The surface this antibody Fv covers is a helix, the loop that follows it and a nearby strand, on a NIPSNAP domain-containing protein from a Deltaproteobacteria bacterium. Every structure and change in binding described here is computed, not measured.

Target: MIFIAFASFPQAHLKEAATAFLSLKTLPPSIQRRGPYFKIEEGSEIEIITFYEFSADYNDKAKKFLESRYKSFADVPNFSVRIEPRMDMQEALLKLQIKQQ

Starting antibody: VH: QVQLVQSGAEVKKPGASVKLSCKASGYTFLNYLIHWVRQAPGQSLEWLGWIYPILDIIQYSQKFQDRVTITRDTSARTSYMELSSLRSGDTAVYFCARVDVDEGMGPMEYWGKGTLVTVSS VL: DIQMTQSPDSLAVSLGERATINCKSSQSLDDDGYGNNYLAWYQQKPGQPPKVLIYWVSTRASGVPDRFSASGSGTDFTLTISSLQAADVAVYYCHQSNVSSSTFGQGTKVEIK

A model of the two together, with the target as the first chain:
């Protein structure tokens, strides 16, 4: 299972957002991050997608961990984040009860 | 090999300014914070500020913010620290140091050898 | 800024004995309620830049001997050298950092008794 963080903040607050990002504790080895990946268009908020892959043993704690992690951005004006789980193909097939004979 | 090569010793008079350099090699210069720290003879370490080179984000010590300027030249892979309105109390060894992790706060793992600045009339 | 106060200012310990250094911050270093602290310990020998020993309160840096350990939370932190060796004669600094503050303690000089 992976978790995707969808974040946004105004371009005017890039320094505040980057400063909050720098304050984040280094992720433990059990969590692999891919990104952040940025979407930047003139006149729009900066949009960011980050992928977090947790060891299976951490899934129940993963969302709370990520929510706590993003609290570092609380002082960034108009910052928003949404954290959503996604299954890999094997997990999705098991949820749909598809098995090899 | 991570290296931080600092500029040579300086002798200055009170009221002058000094600009020190810290040239980085062996890593991606833009990605890591560089701190500037000083140590007066027989005294503790004092933090002056840090710079995050990729975005030119700088944080200064409250004590020194009116007199210290930290900059970088990305093509030269060099950070600079300038201290103005020098006084005898500014006599110290000035270090630059890089954190251990990219894109984050971490311990100061790699240090330059330091630059002695002497302020005397 | 956060202030860091070490005790004692100097410490004389016999070879092979335990050395204990305390560090107190002017405000809590807990930043998220999960015990995440940007607290480090540095060793400095004469004529050398500091060397990091411990970071994140208790994580030993690479190449640092097992006789160095550290613990703490909130405002109170401790560095312990379980069996002092001649190579451990140095000044030790605690250090806190966040994006707006980076503060060293005043240092503790450790000597052989």
């Amino acid at each position: 299972m992976i978790f995707i963080a969808f974040a946004s903040f105004p371009q005017a607050h890039l320094k505040e957002a980057a400063t909050a990002f720098l304050s984040l504790k280094t992720l433990p080895p059990s969590i692999q991050r891919r990104g952040p990946y940025f979407k930047i268009e003139e006149g729009s908020e900066i949009e960011i997608i980050t992928f977090y892959e947790f060891s299976a043993d951490y899934n129940d704690k993963a969302k709370k961990f990520l929510e706590s992690r993003y609290k570092s951005f609380a002082d960034v004006p108009n910052f928003s984040v949404r954290i959503e789980p996604r299954m890999d193909m094997q997990e999705a097939l098991l949820k749909l009860q598809i098995k090899q004979q | 090999q991570v290296q931080l090569v600092q500029s040579g010793a300086e002798v200055k008079k009170p009221g002058a300014s000094v600009k020190l350099s810290c040239k980085a090699s062996g890593y991606t210069f833009l990605n890591y914070l560089i701190h500037w720290v000083r140590q007066a003879p027989g005294q503790s370490l004092e933090w002056l500020g840090w710079i995050y080179p990729i975005l030119d984000i700088i944080q200064y010590s409250q004590k020194f913010q009116d007199r210290v300027t930290i900059t970088r030249d990305t093509s030269a892979r060099t950070s600079y620290m300038e201290l103005s309105s020098l006084r005898s109390g500014d006599t110290a060894v000035y270090f630059c140091a890089r954190v251990d992790v990219d894109e984050g706060m971490g311990p100061m793992e790699y240090w330059g050898k330091g630059t002695l600045v002497t302020v005397s009339s | 800024d956060i202030q860091m106060t070490q005790s004692p200012d100097s410490l004389a310990v016999s070879l092979g004995e335990r050395a204990t250094i305390n560090c107190k911050s002017s405000q809590s270093l807990d930043d998220d309620g999960y015990g995440n602290n940007y607290l480090a310990w540095y060793q400095q020998k004469p004529g050398q830049p500091p060397k990091v020993l411990i970071y994140w309160v208790s994580t030993r840096a690479s190449g640092v001997p097992d006789r160095f350990s550290a613990s703490g939370s909130g405002t109170d932190f401790t560095l312990t050298i379980s069996s002092l060796q001649a190579a451990d004669v140095a000044v030790y600094y605690c250090h806190q950092s966040n994006v707006s503050s980076s503060t060293f303690g005043q240092g503790t000089k450790v000597e052989i008794k």

Numbering runs sequentially along each chain, not by an antibody scheme. At the start, heavy-chain Leu33, Trp50 and Tyr52 gather around target Leu22, while the light chain reaches along the adjoining loop.

Q: Heavy-chain Leu33 rests on target Leu22, heavy-chain Gly104 grazes it, and light-chain Tyr34 brushes target Ser68. What do heavy-chain L33A and G104E do alongside light-chain Y34D?

A: Predicted affinity is lower, and the mutant cannot be placed reliably. Lost nonpolar contact or added negative charge could be responsible.

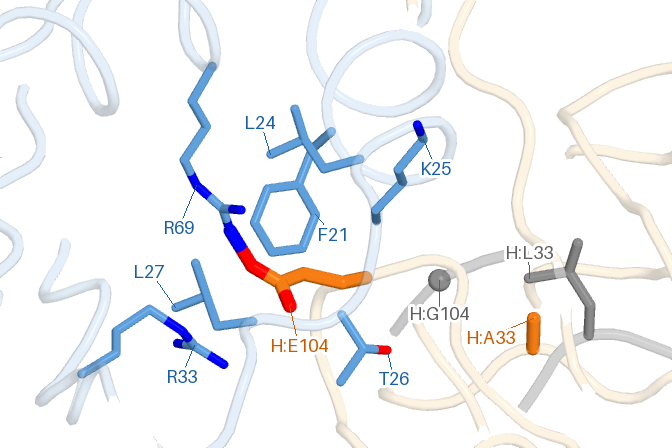
Heavy-chain G104E and L33A near target Phe21, Arg33 and Arg69, with old side chains gray, new ones orange and target residues blue. These views use one predicted model apiece and draw its polar contacts as dashes; a bond that most other predictions lack is treated as absent in the text.

Q: Heavy-chain Ile57 lies against target Lys15, and light-chain Tyr38 hydrogen-bonds to target Ser23's backbone. What about heavy-chain I57V and light-chain Y38R, plus heavy-chain G104A beside target Leu22?

A: Computed binding goes down. With no dependable pose, the cause stays open.

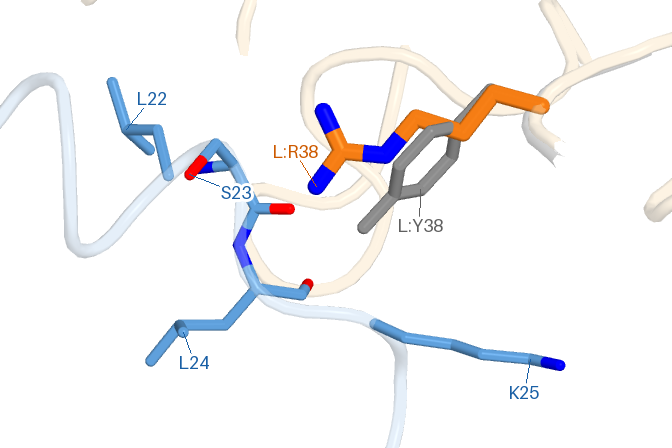
Light-chain Y38R, overlaid on the earlier pose, beside target Leu22 through Lys25.

Q: Heavy-chain Met105 shares a backbone hydrogen bond with target Leu22, while light-chain Val99 contacts target Thr19 and Ser23. How do heavy-chain M105L and light-chain V99I fare with light-chain Y34K, near target Ser68?

A: Predicted affinity is essentially unchanged, so the start remains the running best. Leu105 keeps the bond, which needs no particular side chain, and meets target Ser23. Ile99 touches target Thr19, and Lys34 skims target Asp75.

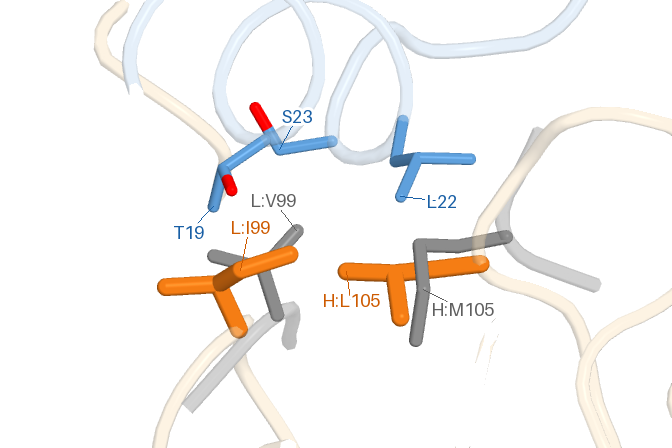
Light-chain V99I and heavy-chain M105L with target Thr19, Leu22 and Ser23.

Q: Heavy-chain Leu55 brushes target Leu14 and Ala18, and light-chain Trp56 covers target Thr26. What follows from heavy-chain L55A and light-chain W56N, with heavy-chain L33F at target Leu22?

A: This is a poorer predicted binder, of uncertain placement. Shrinking two large side chains may remove useful packing.

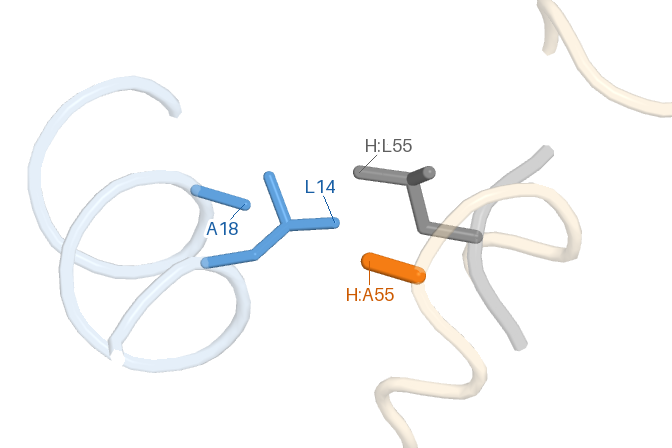
Heavy-chain L55A with target Leu14 and Ala18.

Q: Heavy-chain Leu33 and Tyr52 both touch target Leu22, whereas heavy-chain Val101 has no lasting partner. What if L33F, Y52I and V101D come together?

A: Computed binding goes down, and no clear pose emerges. Reshaping the cluster around Leu22 is one possible cause.

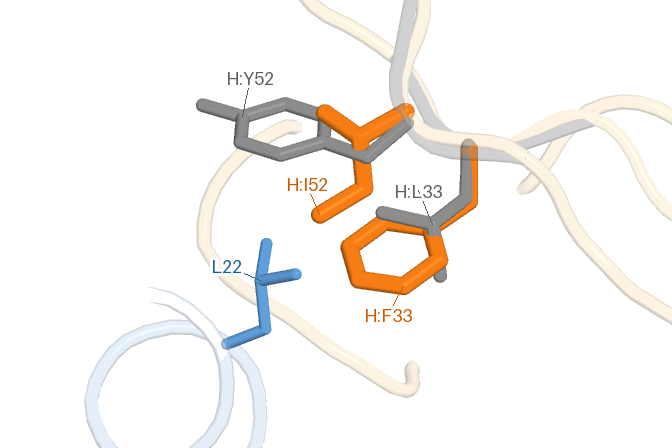
Heavy-chain L33F and Y52I, overlaid on the earlier pose, around target Leu22.

Q: What does heavy-chain I57Q do alone, where isoleucine leans on target Lys15?

A: Predicted affinity is lower, with the pose unresolved. Lysine has a long hydrocarbon stem, which probably suits a nonpolar neighbor better than a polar amide.

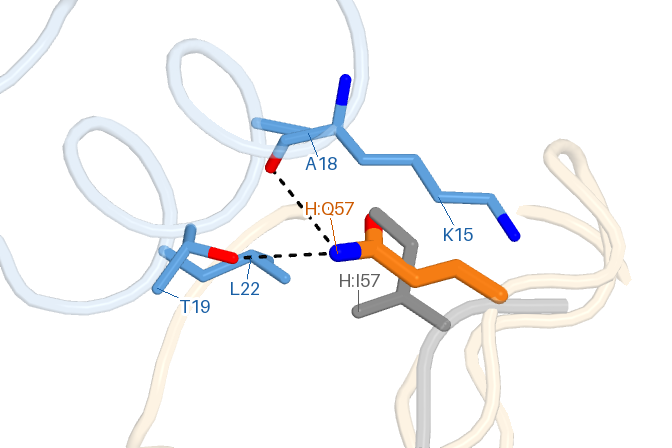
Heavy-chain I57Q with target Lys15, Ala18, Thr19 and Leu22.

Q: And heavy-chain Y52D alone, replacing a ring that sits against target Leu22?

A: The mutant is a poorer predicted binder and has no trustworthy pose. A short, charged aspartate is unlikely to cover leucine as a ring does.

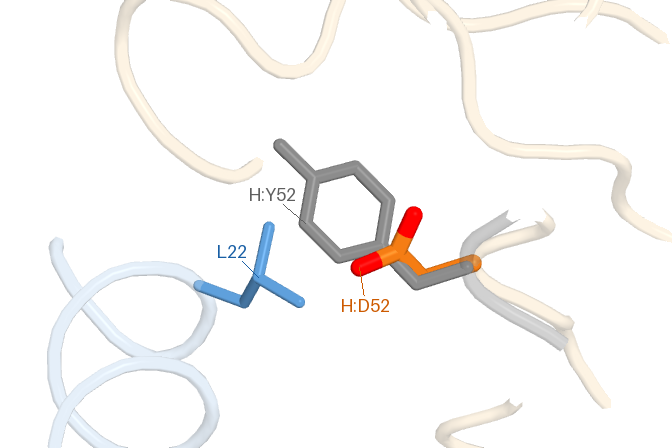
Heavy-chain Y52D with target Leu22.

Q: Light-chain Val99 contacts target Thr19 and Ser23. What happens with V99I by itself?

A: Computed binding goes up, making this the running best. Ile99 keeps both partners as the pose shifts. Heavy-chain Val101 now meets target Leu22, and hydrogen bonds involving backbone link heavy-chain Asp102 to target Arg33 and light-chain Tyr38 to target Leu24. The extra carbon may seat the antibody more snugly.

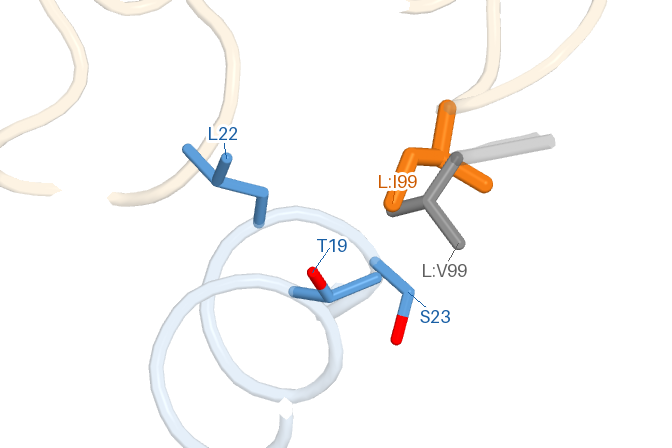
Light-chain V99I with target Thr19, Leu22 and Ser23.

Q: Heavy-chain Glu103 now only grazes target Thr26 and Arg33, heavy-chain Ile57 still meets target Lys15, and light-chain Asp32 has no regular contact. What do heavy-chain I57L and E103D with light-chain D32E give?

A: Predicted affinity is lower. Asp103 lies against target Phe21 and forms a salt bridge with Arg33, while Leu57 merely skims target Thr19 and Leu22. These mixed changes do not clearly explain the drop.

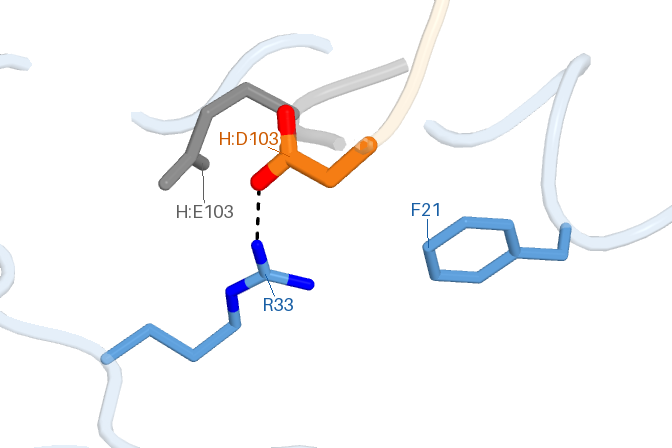
Heavy-chain E103D with target Phe21 and Arg33.

Q: In the running best, light-chain Tyr34 rests against target Phe65. How does Y34K fare alone?

A: Computed binding goes down. Lys34 forms a salt bridge with target Asp75, but the pose moves. Hydrogen bonds to the backbone of target Leu22 and Ser23 return, while heavy-chain Val101 and Asp102 lose their holds and light-chain Tyr38 leaves target Thr26. Here the trade seems unfavorable.

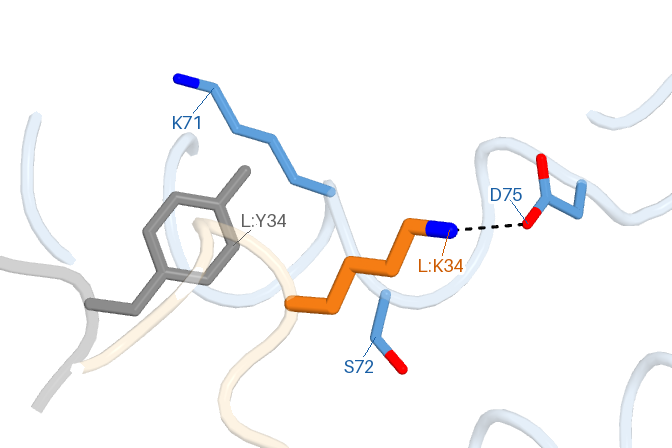
Light-chain Y34K near target Lys71, Ser72 and Asp75, with the old binder overlaid on the new pose.

Q: Suppose light-chain Y34K, at target Phe65, comes with heavy-chain V101T, at target Leu22, and light-chain N98S, which has no steady partner?

A: The result is a poorer predicted binder. In a shifted pose, Thr101 only brushes target Thr26, and Lys34 and Ser98 hold nothing. Other heavy-chain contacts form at target Leu22 and Arg33, but heavy-chain Asp102 loses its hydrogen bond, which may contribute.

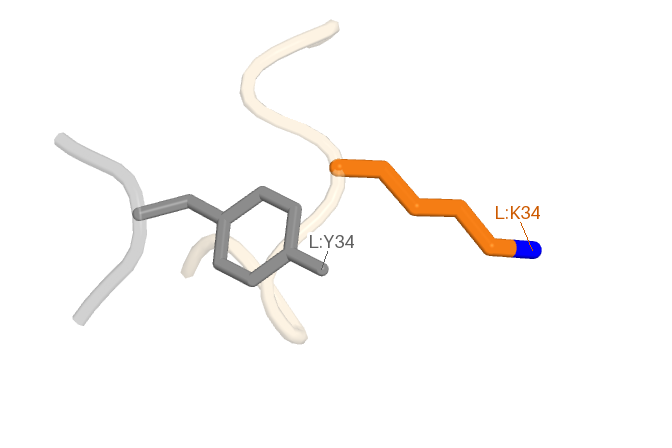
Light-chain Y34K, with the old binder overlaid on the new pose and no target residue close enough to draw.

Q: Heavy-chain Met105 grazes target Leu22, light-chain Tyr34 meets target Phe65, and light-chain Ile99 contacts target Thr19 and Ser23. What comes of M105I, Y34K and I99L?

A: Predicted affinity is far lower, and no convincing pose forms. Y34K already hurts this running best alone, and altered branching at the other positions may add to the cost.

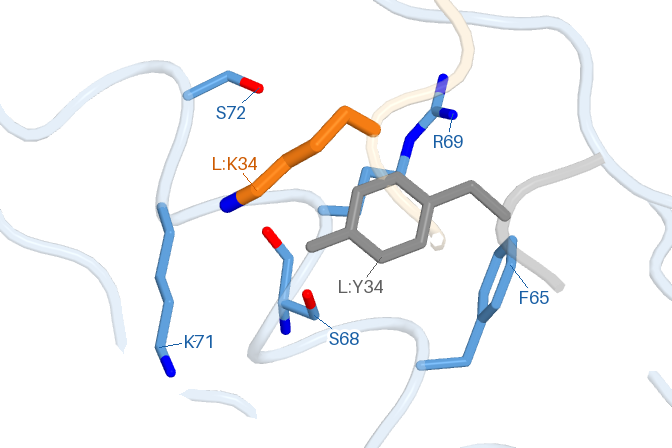
Light-chain Y34K, overlaid on the earlier pose, near target Phe65, Ser68 and Arg69.

Q: Heavy-chain Ile57 touches target Lys15, heavy-chain Glu103 skims target Thr26 and Arg33, and heavy-chain Gly106 lacks a stable contact. What about I57L, E103D and G106R?

A: Predicted affinity is higher, and all three edits enter the running best. Asp103 forms salt bridges with target Arg33 and Arg69 and nestles against target Phe21 and Leu24. Leu57 lightly touches the helix, and Arg106 grazes target Thr26. Heavy-chain Gly104 gains a backbone hydrogen bond with target Leu24, though heavy-chain Val101 and Asp102 lose contacts. Pairing with the arginines plausibly helps, but no edit is isolated.

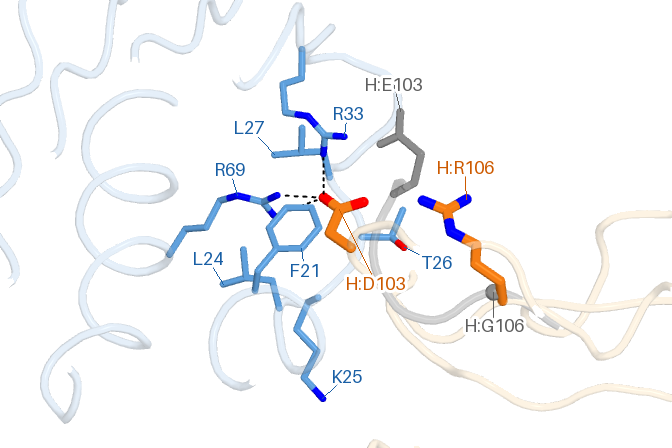
Heavy-chain E103D and G106R with target Phe21, Leu24, Thr26, Arg33 and Arg69.

Q: What if heavy-chain L57I and D103E restore the earlier residues at the target's helix and arginines, while heavy-chain M105I replaces a faint contact with target Leu22?

A: Computed binding goes down. Ile57 settles against target Lys15, and Glu103 keeps both salt bridges but loses target Phe21 and Leu24. Ile105 finds no lasting partner. Fit may therefore matter beyond charge.

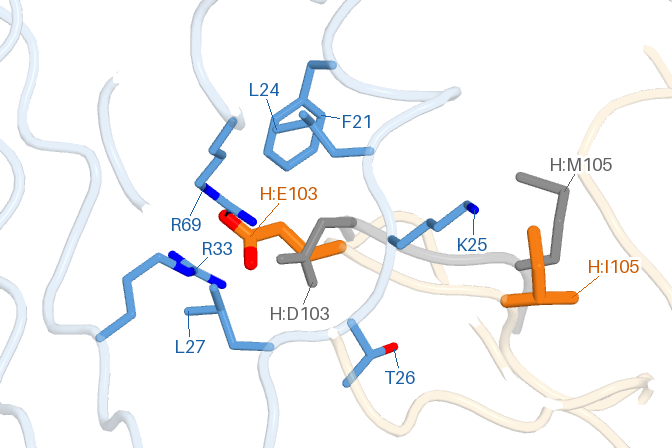
Heavy-chain D103E and M105I with target Phe21, Leu24, Arg33 and Arg69.

Q: Light-chain Tyr34 now contacts target Pro28 and Phe65, its neighbor Gly35 has no steady partner, and light-chain Tyr38 touches target Lys25 and hydrogen-bonds to target Thr26's backbone. How do Y34K, G35P and Y38V fare?

A: This mutant is a better predicted binder and becomes the running best. None of the new residues consistently touches the target, so contacts do not explain the gain. Proline might favor a useful loop shape.

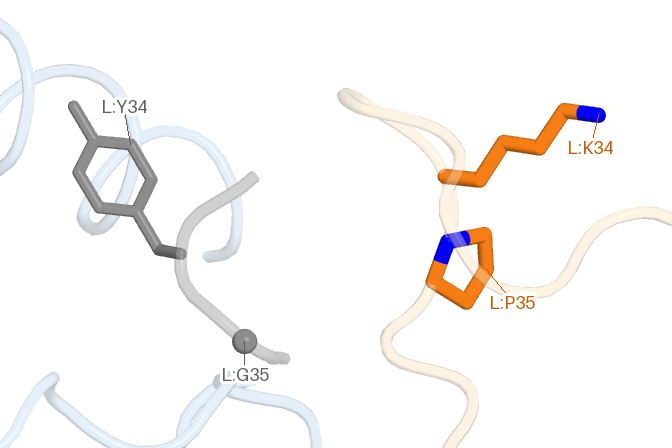
Light-chain Y34K and G35P, with the old binder overlaid on the new pose and no target residue close enough to draw.

Q: Heavy-chain Val101 brushes target Leu22, light-chain Asn36 lies against target Lys25, and light-chain Ile99 meets target Leu22 and Ser23. What do V101W, N36Y and I99L do?

A: Computed binding goes down sharply. Trp101 reaches target Phe21 and Leu22, Tyr36 only skims target Ser23, and Leu99 keeps both partners. Despite gains elsewhere, heavy-chain Trp50, Asp56 and Asp103 lose contacts with target Leu22, Lys15 and Leu24, respectively. The added bulk may displace better interactions.

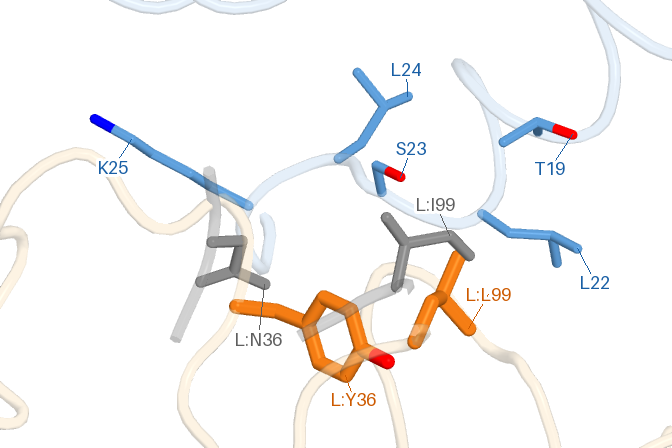
Light-chain I99L and N36Y with target Thr19, Leu22, Ser23 and Lys25.

The best design overall carries heavy-chain I57L, E103D and G106R with light-chain Y34K, G35P, Y38V and V99I. Its predicted affinity is far higher than the start's, and its interface is modelled with moderate confidence.

Final antibody: VH: QVQLVQSGAEVKKPGASVKLSCKASGYTFLNYLIHWVRQAPGQSLEWLGWIYPILDLIQYSQKFQDRVTITRDTSARTSYMELSSLRSGDTAVYFCARVDVDDGMRPMEYWGKGTLVTVSS VL: DIQMTQSPDSLAVSLGERATINCKSSQSLDDDGKPNNVLAWYQQKPGQPPKVLIYWVSTRASGVPDRFSASGSGTDFTLTISSLQAADVAVYYCHQSNISSSTFGQGTKVEIK

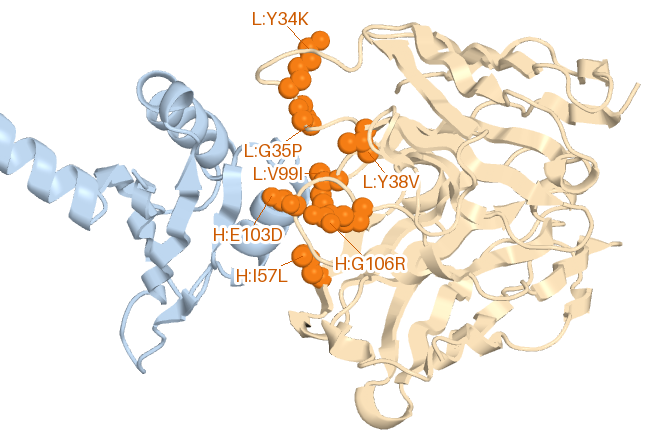
The final complex, with the target pale blue, the binder pale orange and side chains that differ from the start as orange spheres.

On the target's helix, the predictions favor nonpolar cover: heavy-chain Leu33 and Trp50 at target Leu22, heavy-chain Leu55 at target Leu14, leucine or isoleucine at heavy-chain 57 beside target Lys15, and light-chain Ile99 at target Leu22 and Ser23. Target Arg33 and Arg69 call for acids, with heavy-chain Asp103 reaching both and Asp102 joining it at Arg33. Along the loop, heavy-chain Gly104 bonds to target Leu24's backbone, while light-chain Asn36 and Trp56 cover target Lys25 and Thr26.

The predictions disfavor aspartate at heavy-chain 52 and glutamine at heavy-chain 57. Bulk at heavy-chain 101, heavy-chain M105I and light-chain I99L also look risky, though each appears only in combination. Light-chain Y34K lowers computed binding alone, even with a new salt bridge, and is part of a gain only alongside G35P and Y38V.